# Fitting a nanobody to a helical face of ribosomal protein uS2c

A surface that mixes charged and oily side chains poses a chemical problem for a binder. Covering hydrophobic groups is generally favorable, but the charged groups beside them lose some of their water in the process and need polar partners in return. The site considered here is such a surface, a largely helical face where lysines and acidic residues lie among aromatic and aliphatic ones. It belongs to small ribosomal subunit protein uS2c (rps2) from Bigelowiella natans, and the binder is a nanobody (VHH).

Target sequence: MNFELKNFNTIRINKNQTILIKTTNLENSSKEDTYQFILKMLKAGVHFGHKIKKWNPKMSPFIYQKLQGIHIIDIIQSYTYLKKACKLVYSKSLTDNYNTFLFVGTKKQSPIPNSIFYHASRCNSFYINNKWLSGMLTNWENTTRSINTLKYLKVYQKTNMFSKLSMKTHSIIDKKKNRLEKYFGGIQNMTSLPSTVILVGQHNEITASKECRKLGINNITILDTDCNPEFVDLFIPANDDSSSSLNLILGELQVAINIGRQKFCENLKTWKNSSSILKQI

Starting nanobody: EVQLVESGGGLVQPGGSLRLSCAASGFTFSDNYMAWYRQAPGKGRELVAGIYSDDSTSYADSVKGRFTISRDNAKNTLYLQMNSLRPEDTAVYYCARDDYTWGDYRYTDHWGQGTLVTVSS

Backbone model:
């Protein structure tokens, strides 16, 4: 490592950990705001990768150093790629089409499924957080049939005809509805394929990544040190194991989506009002 | 200073073609969402086509299959190829840049002065 102290700021994470940030790679006009956000990322543990032995060598350009048996992700690159991803999802949210975004993350016994649900719900987007079924996107006709069956069963369970069925039949229908809700509940209001998929936990979501590539759907993936960057169109090198890291990253994407949707709505109002005024004159 | 200058507008007969150009300066062209909007007399401004930083594109339903948005990042130039033009495509066409200021949770947009396209038999 070749550096001068005047080109670096030192950020202390805890009593035993210190990270240097090279200031010449930061935007000068927002240097303080950038520094504060990088501190927030460090406090959230965005930079903590997996054990050194589990790494994928293709992640080498995004690794800063080894510390206590784990790889430390280059936080400056995490910041830069997150910024790019936020700008992209903002621009793609300039529409009234709510089918644009699908959040995917199904890794059991991790914070991923809950983070996916929380953030997708808060930006009026769709999610798969239980299990990715092969063909969910590539066989959209079959997926639509499953969605329609789920909607039908939800209505049917509230009918008088359903209340008259045997307890055995009640149980069969309830189990079918619960299974469909588990897999399709997060996409039950989708009417078309998404244009962008946000993936967390690449190893659990390989089938989803392959379906996106086959369909030409862009994916944005949070890549930890054990992931392959060649399978994604845009990625954020970051810790995908910690709740605080995931919520920070997905939270920024959520906010960018909401702001773009708000701007689209404001633009429609402005342009319609201008047309109406001109007609009255 | 951000500047967007449209050109290529004019009078064309129905079924004809035009290519609009937008020369851009004052920002990193390849990192930005760029779009064409149009405004017909007595109507609101309408999104026609957009090109994202990942080079994916979107189109209004009224122009799909007829119009193609593209850009040349080396020349900082946005294009709109308009084929099979119809009288209802008559409008002032605007080049627009939209940028999200991450960190401030704000957006900034810039507009050109517009170029008139008239489709008349």
């Amino acid at each position: 490592m070749n550096f001068e102290l005047k080109n670096f700021n030192t950020i202390r994470i805890n009593k035993n950990q210190t990270i240097l940030i090279k200031t010449t790679n930061l935007e000068n006009s927002s240097k303080e705001d950038t520094y504060q956000f990088i501190l927030k990322m460090l406090k959230a543990g965005v930079h903590f990768g997996h054990k050194i032995k589990k790494w994928n060598p293709k992640m080498s350009p995004f690794i800063y150093q080894k510390l206590q048996g784990i790889h430390i992700i280059d936080i400056i690159q995490s910041y830069t790629y997150l910024k790019k991803a936020c700008k992209l999802v903002y621009s793609k949210s300039l529409t009234d089409n709510y089918n644009t975004f699908l959040f995917v993350g199904t890794k059991k016994q991790s914070p991923i499924p809950n983070s996916i649900f929380y953030h997708a719900s808060r930006c009026n987007s769709f999610y798969i957080n239980n299990k990715w079924l092969s063909g969910m996107l590539t066989n959209w006709e079959n997926t639509t049939r499953s969605i329609n069956t789920l909607k039908y069963l939800k209505v049917y369970q509230k009918t008088n005809m359903f209340s008259k069925l045997s307890m055995k039949t009640h149980s069969i229908i309830d189990k079918k509805k619960n299974r469909l809700e588990k897999y399709f509940g997060g996409i039950q209001n989708m009417t078309s394929l998404p244009s962008t998929v946000i993936l967390v936990g690449q190893h659990n979501e390989i089938t989803a990544s392959k379906e996106c590539r086959k369909l030409g759907i862009n994916n944005i993936t949070i890549l930890d040190t054990d992931c392959n960057p060649e399978f994604v169109d845009l990625f954020i090198p970051a810790n995908d194991d910690s709740s605080s890291s995931l919520n920070l990253i997905l939270g920024e994407l959520q906010v960018a989506i909401n702001i773009g949707r708000q701007k689209f709505c404001e633009n429609l109002k402005t342009w319609k009002n201008s047309s109406s005024i001109l007609k009255q004159i | 200073e951000v500047q967007l200058v449209e050109s290529g507008g004019g009078l064309v007969q129905p079924g004809g073609s035009l290519r609009l150009s937008c020369a851009a300066s004052g920002f990193t062209f390849s990192d930005n969402y760029m779009a064409w909007y149009r405004q017909a007399p007595g109507k609101g401004r309408e999104l026609v086509a957009g090109i994202y930083s990942d080079d994916s594109t979107s189109y209004a339903d009224s122009v799909k299959g007829r119009f193609t948005i593209s850009r040349d990042n080396a020349k900082n130039t946005l294009y709109l190829q308009m084929n099979s033009l119809r009288p209802e495509d008559t409008a002032v066409y605007y080049c627009a840049r939209d940028d999200y200021t991450w960190g401030d949770y704000r957006y900034t947009d810039h507009w050109g002065q517009g170029t008139l396209v008239t489709v008349s038999s």

All structures and changes in binding described here come from computation, with nothing measured at the bench. Residues are numbered sequentially along each chain, without an antibody numbering scheme. Each variant is made from, and compared with, the best design so far, called the parent.

In the starting model, the nanobody's third binding loop, CDR3, lays Tyr100, Trp102, Tyr105 and Tyr107 against the target's helices. In the same loop, Asp99 pairs with target Lys87, while Asp98 and Asp109 pair with target Lys263. The other loops, CDR1 and CDR2, meet the target around its Ser91, and the framework rests against its Trp271.

## Variant 1: proline in place of Ser53, serine in place of Asp104

Proline at CDR2 position 53 and serine at CDR3 position 104 leave predicted affinity about the same. The binder's Asp104 lies near target Asp33, where the negative charges should repel, and serine removes that charge without forming a lasting contact. Ser53 grazes target Leu88, and proline only adds a light touch on target Ser91. The pose shifts with no net benefit, so the starting design remains the parent.

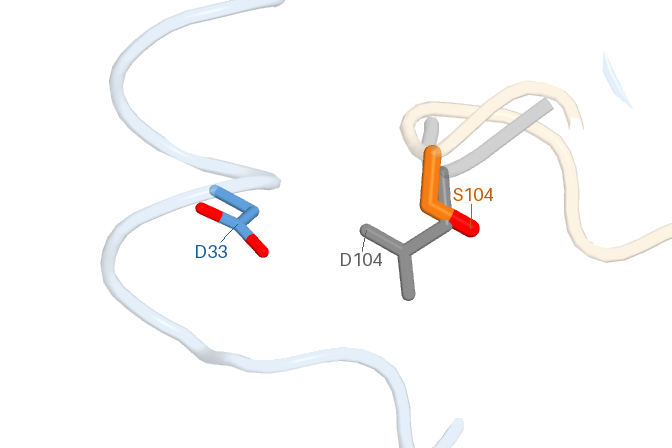
Serine in place of Asp104 near target Asp33, with the old side chain gray, the new one orange and target residues blue. Each close-up shows one of several predicted models, with close polar atoms joined by dashes; the text follows the consensus of the predictions, so the two can differ.

## Variant 2: threonine in place of Asp99, serine in place of Asp104

With threonine at 99 and serine at 104, both in CDR3, the nanobody is predicted to bind far more weakly. Neutral threonine cannot reproduce the salt bridge from Asp99 to target Lys87. The variant cannot be placed reliably on the target, so its new contacts are unknown. Since Ser104 is tolerated in variant 1, the lost bridge is the likelier cause. Neither mutation is kept.

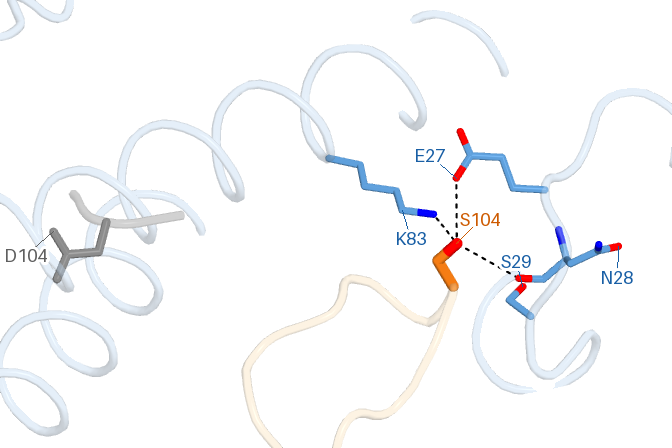
Serine in place of Asp104, with the old binder laid onto the new pose and target Glu27, Asn28, Ser29 and Lys83 drawn.

## Variant 3: glutamate in place of Asn32, serine in place of Asp104

Combining glutamate at CDR1 position 32 with serine at 104 makes little difference to predicted affinity. Asn32 has no stable partner, whereas glutamate forms a salt bridge with target Lys87 in a shifted pose. Ser104 just brushes target Asp33. The new ion pair may do no more than repay the cost of drawing its charges out of water. The parent stays.

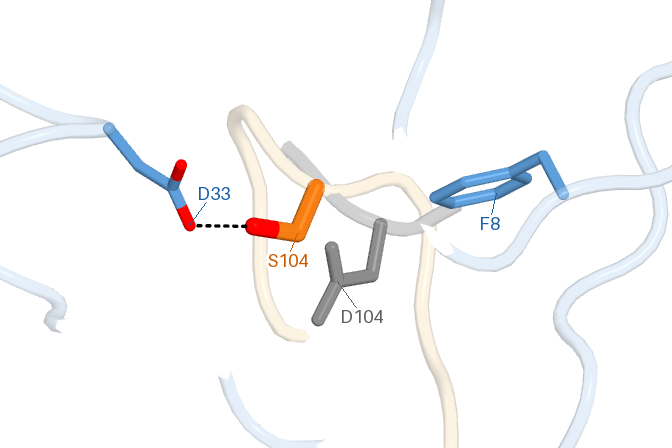
Serine in place of Asp104, shown with target Phe8 and Asp33.

## Variant 4: tryptophan in place of Asp98, asparagine in place of Asp104

When CDR3 takes tryptophan at 98 and asparagine at 104, predicted affinity decreases sharply. In the parent, Asp98 fits against target Tyr90 and Lys263, hydrogen bonding to the first and pairing with the charge of the second. A bulky, neutral indole plausibly disrupts this arrangement, while asparagine is a milder change that removes the charge near target Asp33. Without a trustworthy pose or a separate test, blaming tryptophan remains an inference. Both mutations are dropped.

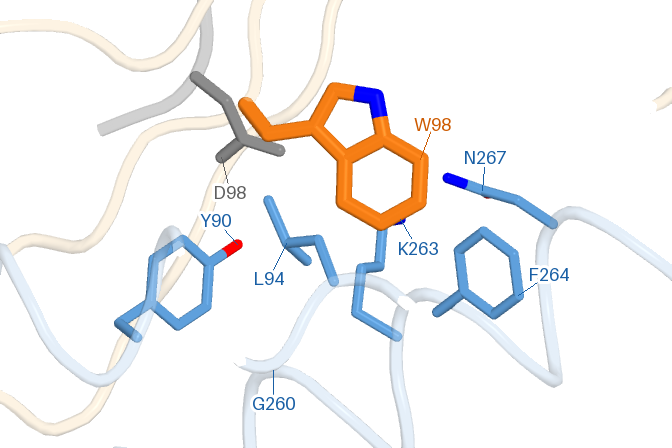
Tryptophan in place of Asp98, among target residues including Tyr90, Leu94 and Lys263.

## Variant 5: threonine in place of Asn32, serine in place of Asp104

Threonine at 32 together with serine at 104 is expected to enhance affinity slightly. Neither new side chain holds onto the target, but the like charge near target Asp33 is gone. The pose shifts, and the binder's Tyr100 trades its packing against target Lys87 for a backbone hydrogen bond to that residue.

Relief of repulsion may contribute, although Ser104 brings no gain in its earlier combinations, so the credit belongs to the pair. This variant becomes the parent, carrying Thr32 and Ser104 forward.

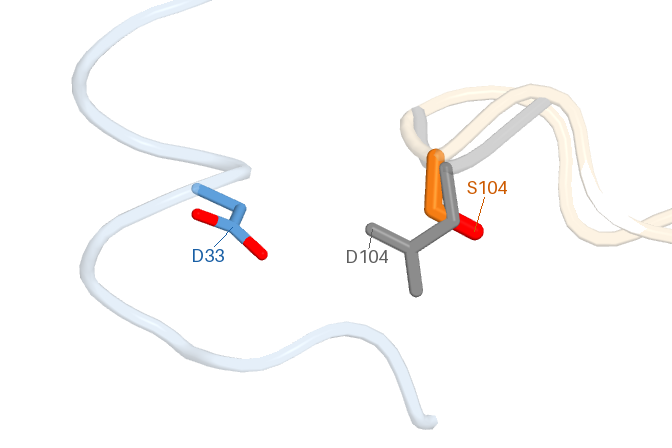
Serine in place of Asp104, with target Asp33 drawn.

## Variant 6: aspartate in place of Thr32

Aspartate at 32, on its own, is expected to reduce affinity. It forms a salt bridge with target Lys87 where threonine has no partner, but the binder's Tyr100 loses its backbone hydrogen bond to that lysine. An acid here may compete with CDR3 for a residue that Asp99 already serves. As with glutamate in variant 3, an extra bridge to this lysine brings no advantage. Thr32 stays.

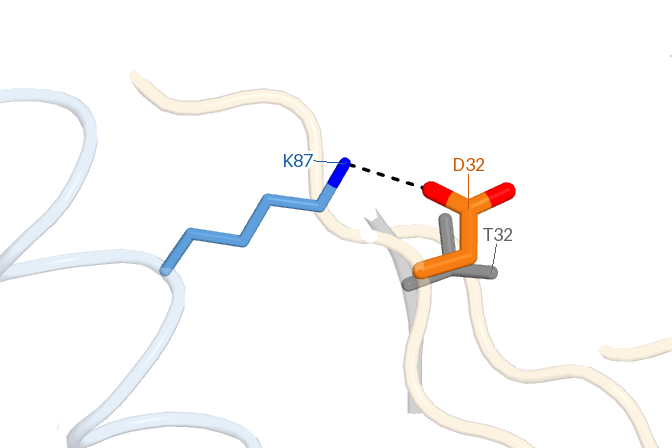
Aspartate in place of Thr32, beside target Lys87.

## Variant 7: glycine in place of Ser104

With glycine at 104, the nanobody is predicted to bind about as well as the parent. Neither serine nor glycine engages the target steadily. Elsewhere, binder Thr28 gains a hydrogen bond to target Asn25, binder Asp31 pairs with target Lys84, and binder Tyr100 returns from hydrogen bonding to packing against target Lys87. These added contacts yield no net gain, and serine is retained.

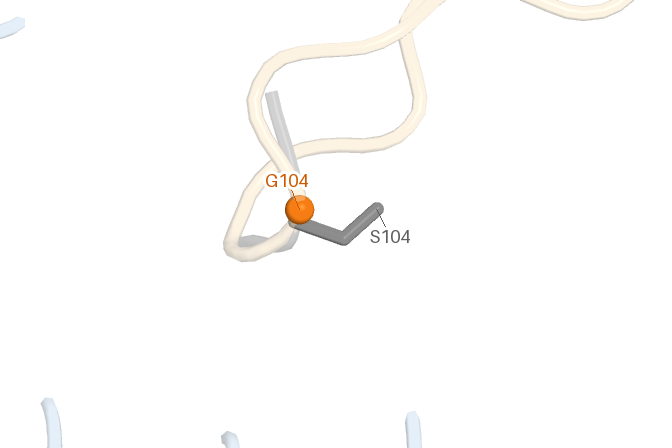
Glycine in place of Ser104, with no target residue near enough to draw.

## Variant 8: asparagine in place of Thr32, alanine in place of Arg97

Restoring asparagine at 32 and placing alanine at 97 gives a nanobody predicted to bind worse. Asn32 only skims target Lys87, and position 97, at the base of CDR3, has no lasting target contact before or after. Yet the pose moves: binder Asp99 loses its bridge to target Lys87, and binder Tyr100 loses its hydrogen bond to that lysine and its packing against target Cys86. Arg97 may support the loop's shape, though its effect is not isolated. The parent is unchanged.

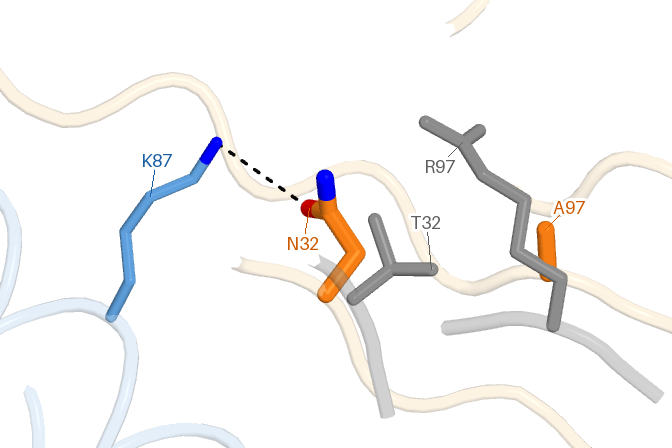
Asparagine in place of Thr32 and alanine in place of Arg97, with target Lys87.

## Variant 9: asparagine in place of Thr32, lysine in place of Thr101, glutamate in place of Arg106

Asparagine at 32, lysine at 101 and glutamate at 106 together leave predicted affinity essentially unchanged. The pose shifts, but none of these positions makes a persistent target contact in either design. That probably explains why CDR3 tolerates both an added charge and a charge reversal. None is carried forward.

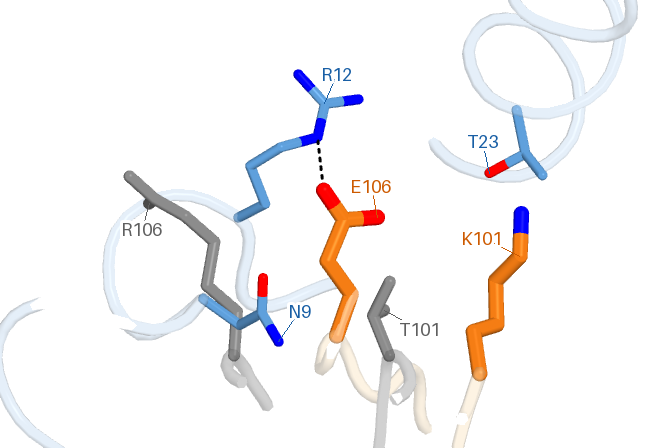
Glutamate in place of Arg106 and lysine in place of Thr101, with target Asn9, Arg12 and Thr23.

## Variant 10: asparagine in place of Thr32, glutamate in place of Thr101

Pairing asparagine at 32 with glutamate at 101 has no clear effect on predicted affinity. Old and new residues alike lack stable target partners, and the parent stays. Together with variant 9, this suggests that position 101 accepts either charge and that Thr32 is not essential.

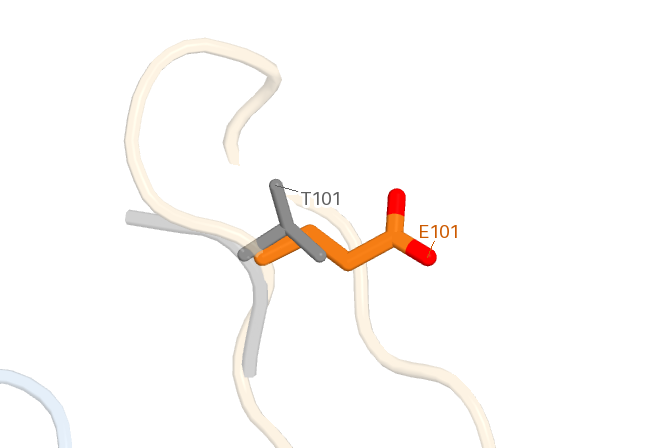
Glutamate in place of Thr101, with no target residue close enough to show.

## Variant 11: glutamate in place of Ser53 and of Thr101

With glutamate at both 53 and 101, predicted affinity increases. Where the short Ser53 only grazes target Leu88, the longer glutamate reaches target Ser91 and forms a hydrogen bond. Glu101 still finds no partner, and the binder's Tyr100 loses its backbone hydrogen bond to target Lys87. The new CDR2 contact is the more plausible source of the gain, given variant 10, but Glu53 is not tested alone. Both mutations enter the new parent.

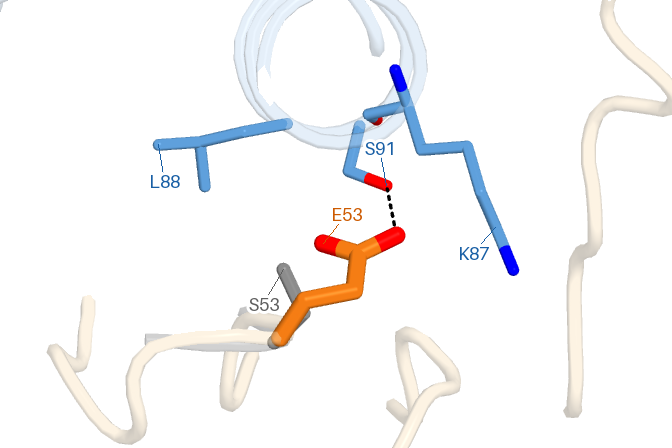
Glutamate in place of Ser53, with target Lys87, Leu88 and Ser91.

## Variant 12: asparagine in place of Glu53, histidine in place of Ser58, proline in place of Gly103

The variant carrying asparagine at 53, histidine at 58 and proline at 103 is predicted to bind more tightly. In CDR2, position 53 exchanges its hydrogen bond to target Ser91 for one to the backbone of target Lys84, and His58 lightly touches target Thr95 where serine has no partner. In CDR3, Pro103 sits against target Asp33 and Phe37, contacts that glycine lacks. Its ring supplies nonpolar surface and may also stiffen the loop.

As the pose shifts, framework Leu47 meets target Thr95 and binder Tyr100 regains its backbone hydrogen bond to target Lys87. The binder's Asp54 and Ser56 lose hydrogen bonds to target Asn218 and Lys92, respectively, and its Asp98 loses the bridge to target Lys263. No single mutation can claim the gain, and all three pass into the new parent.

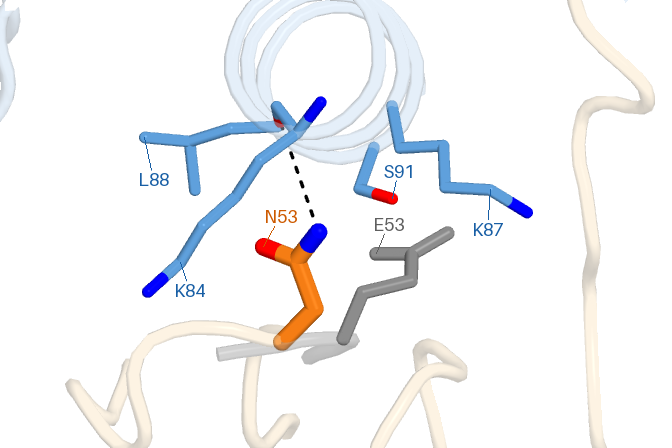
Asparagine in place of Glu53, with target Lys84, Lys87, Leu88 and Ser91.

## Variant 13: glutamine in place of Ser56

Glutamine at CDR2 position 56 leaves predicted affinity roughly level. Serine makes only glancing contact with target Lys92 and Asn218, while glutamine lies against Asn218 and hydrogen bonds to it. CDR3 also gains contacts with target Ile13, Asn25 and Lys87, but binder Tyr33 no longer packs against target Leu94. Gains and losses may cancel, and Ser56 is kept.

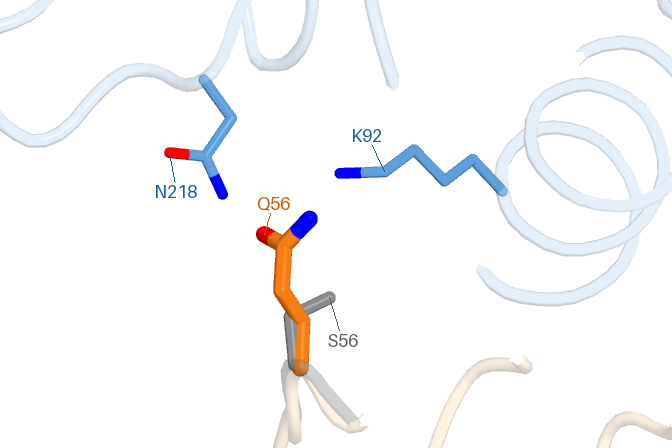
Glutamine in place of Ser56, with target Lys92 and Asn218.

## Variant 14: tyrosine in place of Trp102

Tyrosine at CDR3 position 102 is expected to reduce affinity slightly. Like tryptophan, it nestles among target Phe37, Tyr79, Leu82, Lys83, Cys86 and Glu252 and hydrogen bonds to Glu252. It also adds a backbone hydrogen bond to target Asn28. Elsewhere, binder Tyr37 and Arg45 release target Trp271 and Leu47 leaves target Thr95, while other binder residues pick up target Asn99, Trp271 and Leu278. The smaller ring may fill the pocket less well, or the framework may sit less favorably. Tryptophan stays.

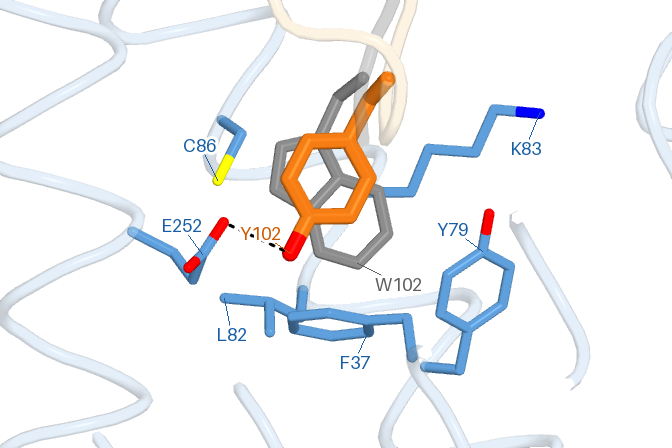
Tyrosine in place of Trp102, among target Phe37, Tyr79, Leu82, Lys83, Cys86 and Glu252.

## What this target wants from a binder

The best design overall is variant 12, which differs from the start by Thr32, Asn53, His58, Glu101, Pro103 and Ser104. It is predicted to bind far better than the starting nanobody, and its interface is modelled with confidence.

Final sequence: EVQLVESGGGLVQPGGSLRLSCAASGFTFSDTYMAWYRQAPGKGRELVAGIYNDDSTHYADSVKGRFTISRDNAKNTLYLQMNSLRPEDTAVYYCARDDYEWPSYRYTDHWGQGTLVTVSS

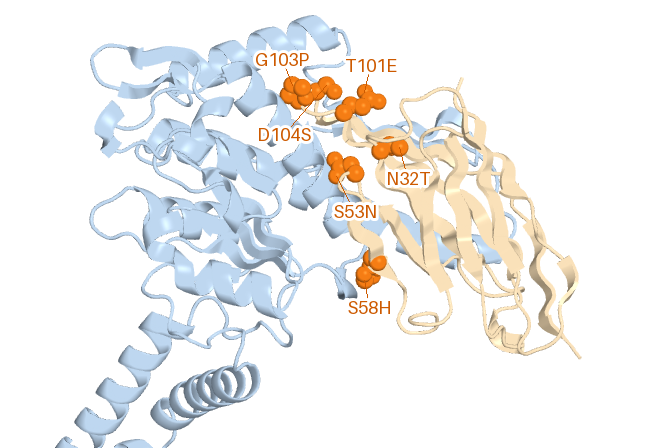
The final complex, with the target pale blue, the binder pale orange and side chains that differ from the start as orange spheres.

The predictions favor an aromatic CDR3 whose rings cover hydrophobic surface while offering polar groups to nearby charges. Binder Trp102 and Tyr105 both hydrogen bond to target Glu252, and Tyr100 and Tyr107 cover target Tyr90 and Ile259. Of these positions only 102 is varied, with tryptophan slightly preferred to tyrosine. Binder Tyr33 and Tyr52 extend the interface around target Ser91, and framework Tyr37, Arg45 and Trp111 hold target Trp271.

The favored designs also keep small acids where the target has partners for them: Asp99 for target Lys87, Asp98 for target Tyr90 and Asp109 for target Lys263. As parts of combined changes, the predictions favor a hydrogen-bonding side chain that reaches the target from 53, proline at 103 and a small neutral residue at 104, while position 101 tolerates either charge. They argue against an acid at 32 and, less directly, against a bulky residue at 98, loss of the charge at 99 or trimming Arg97.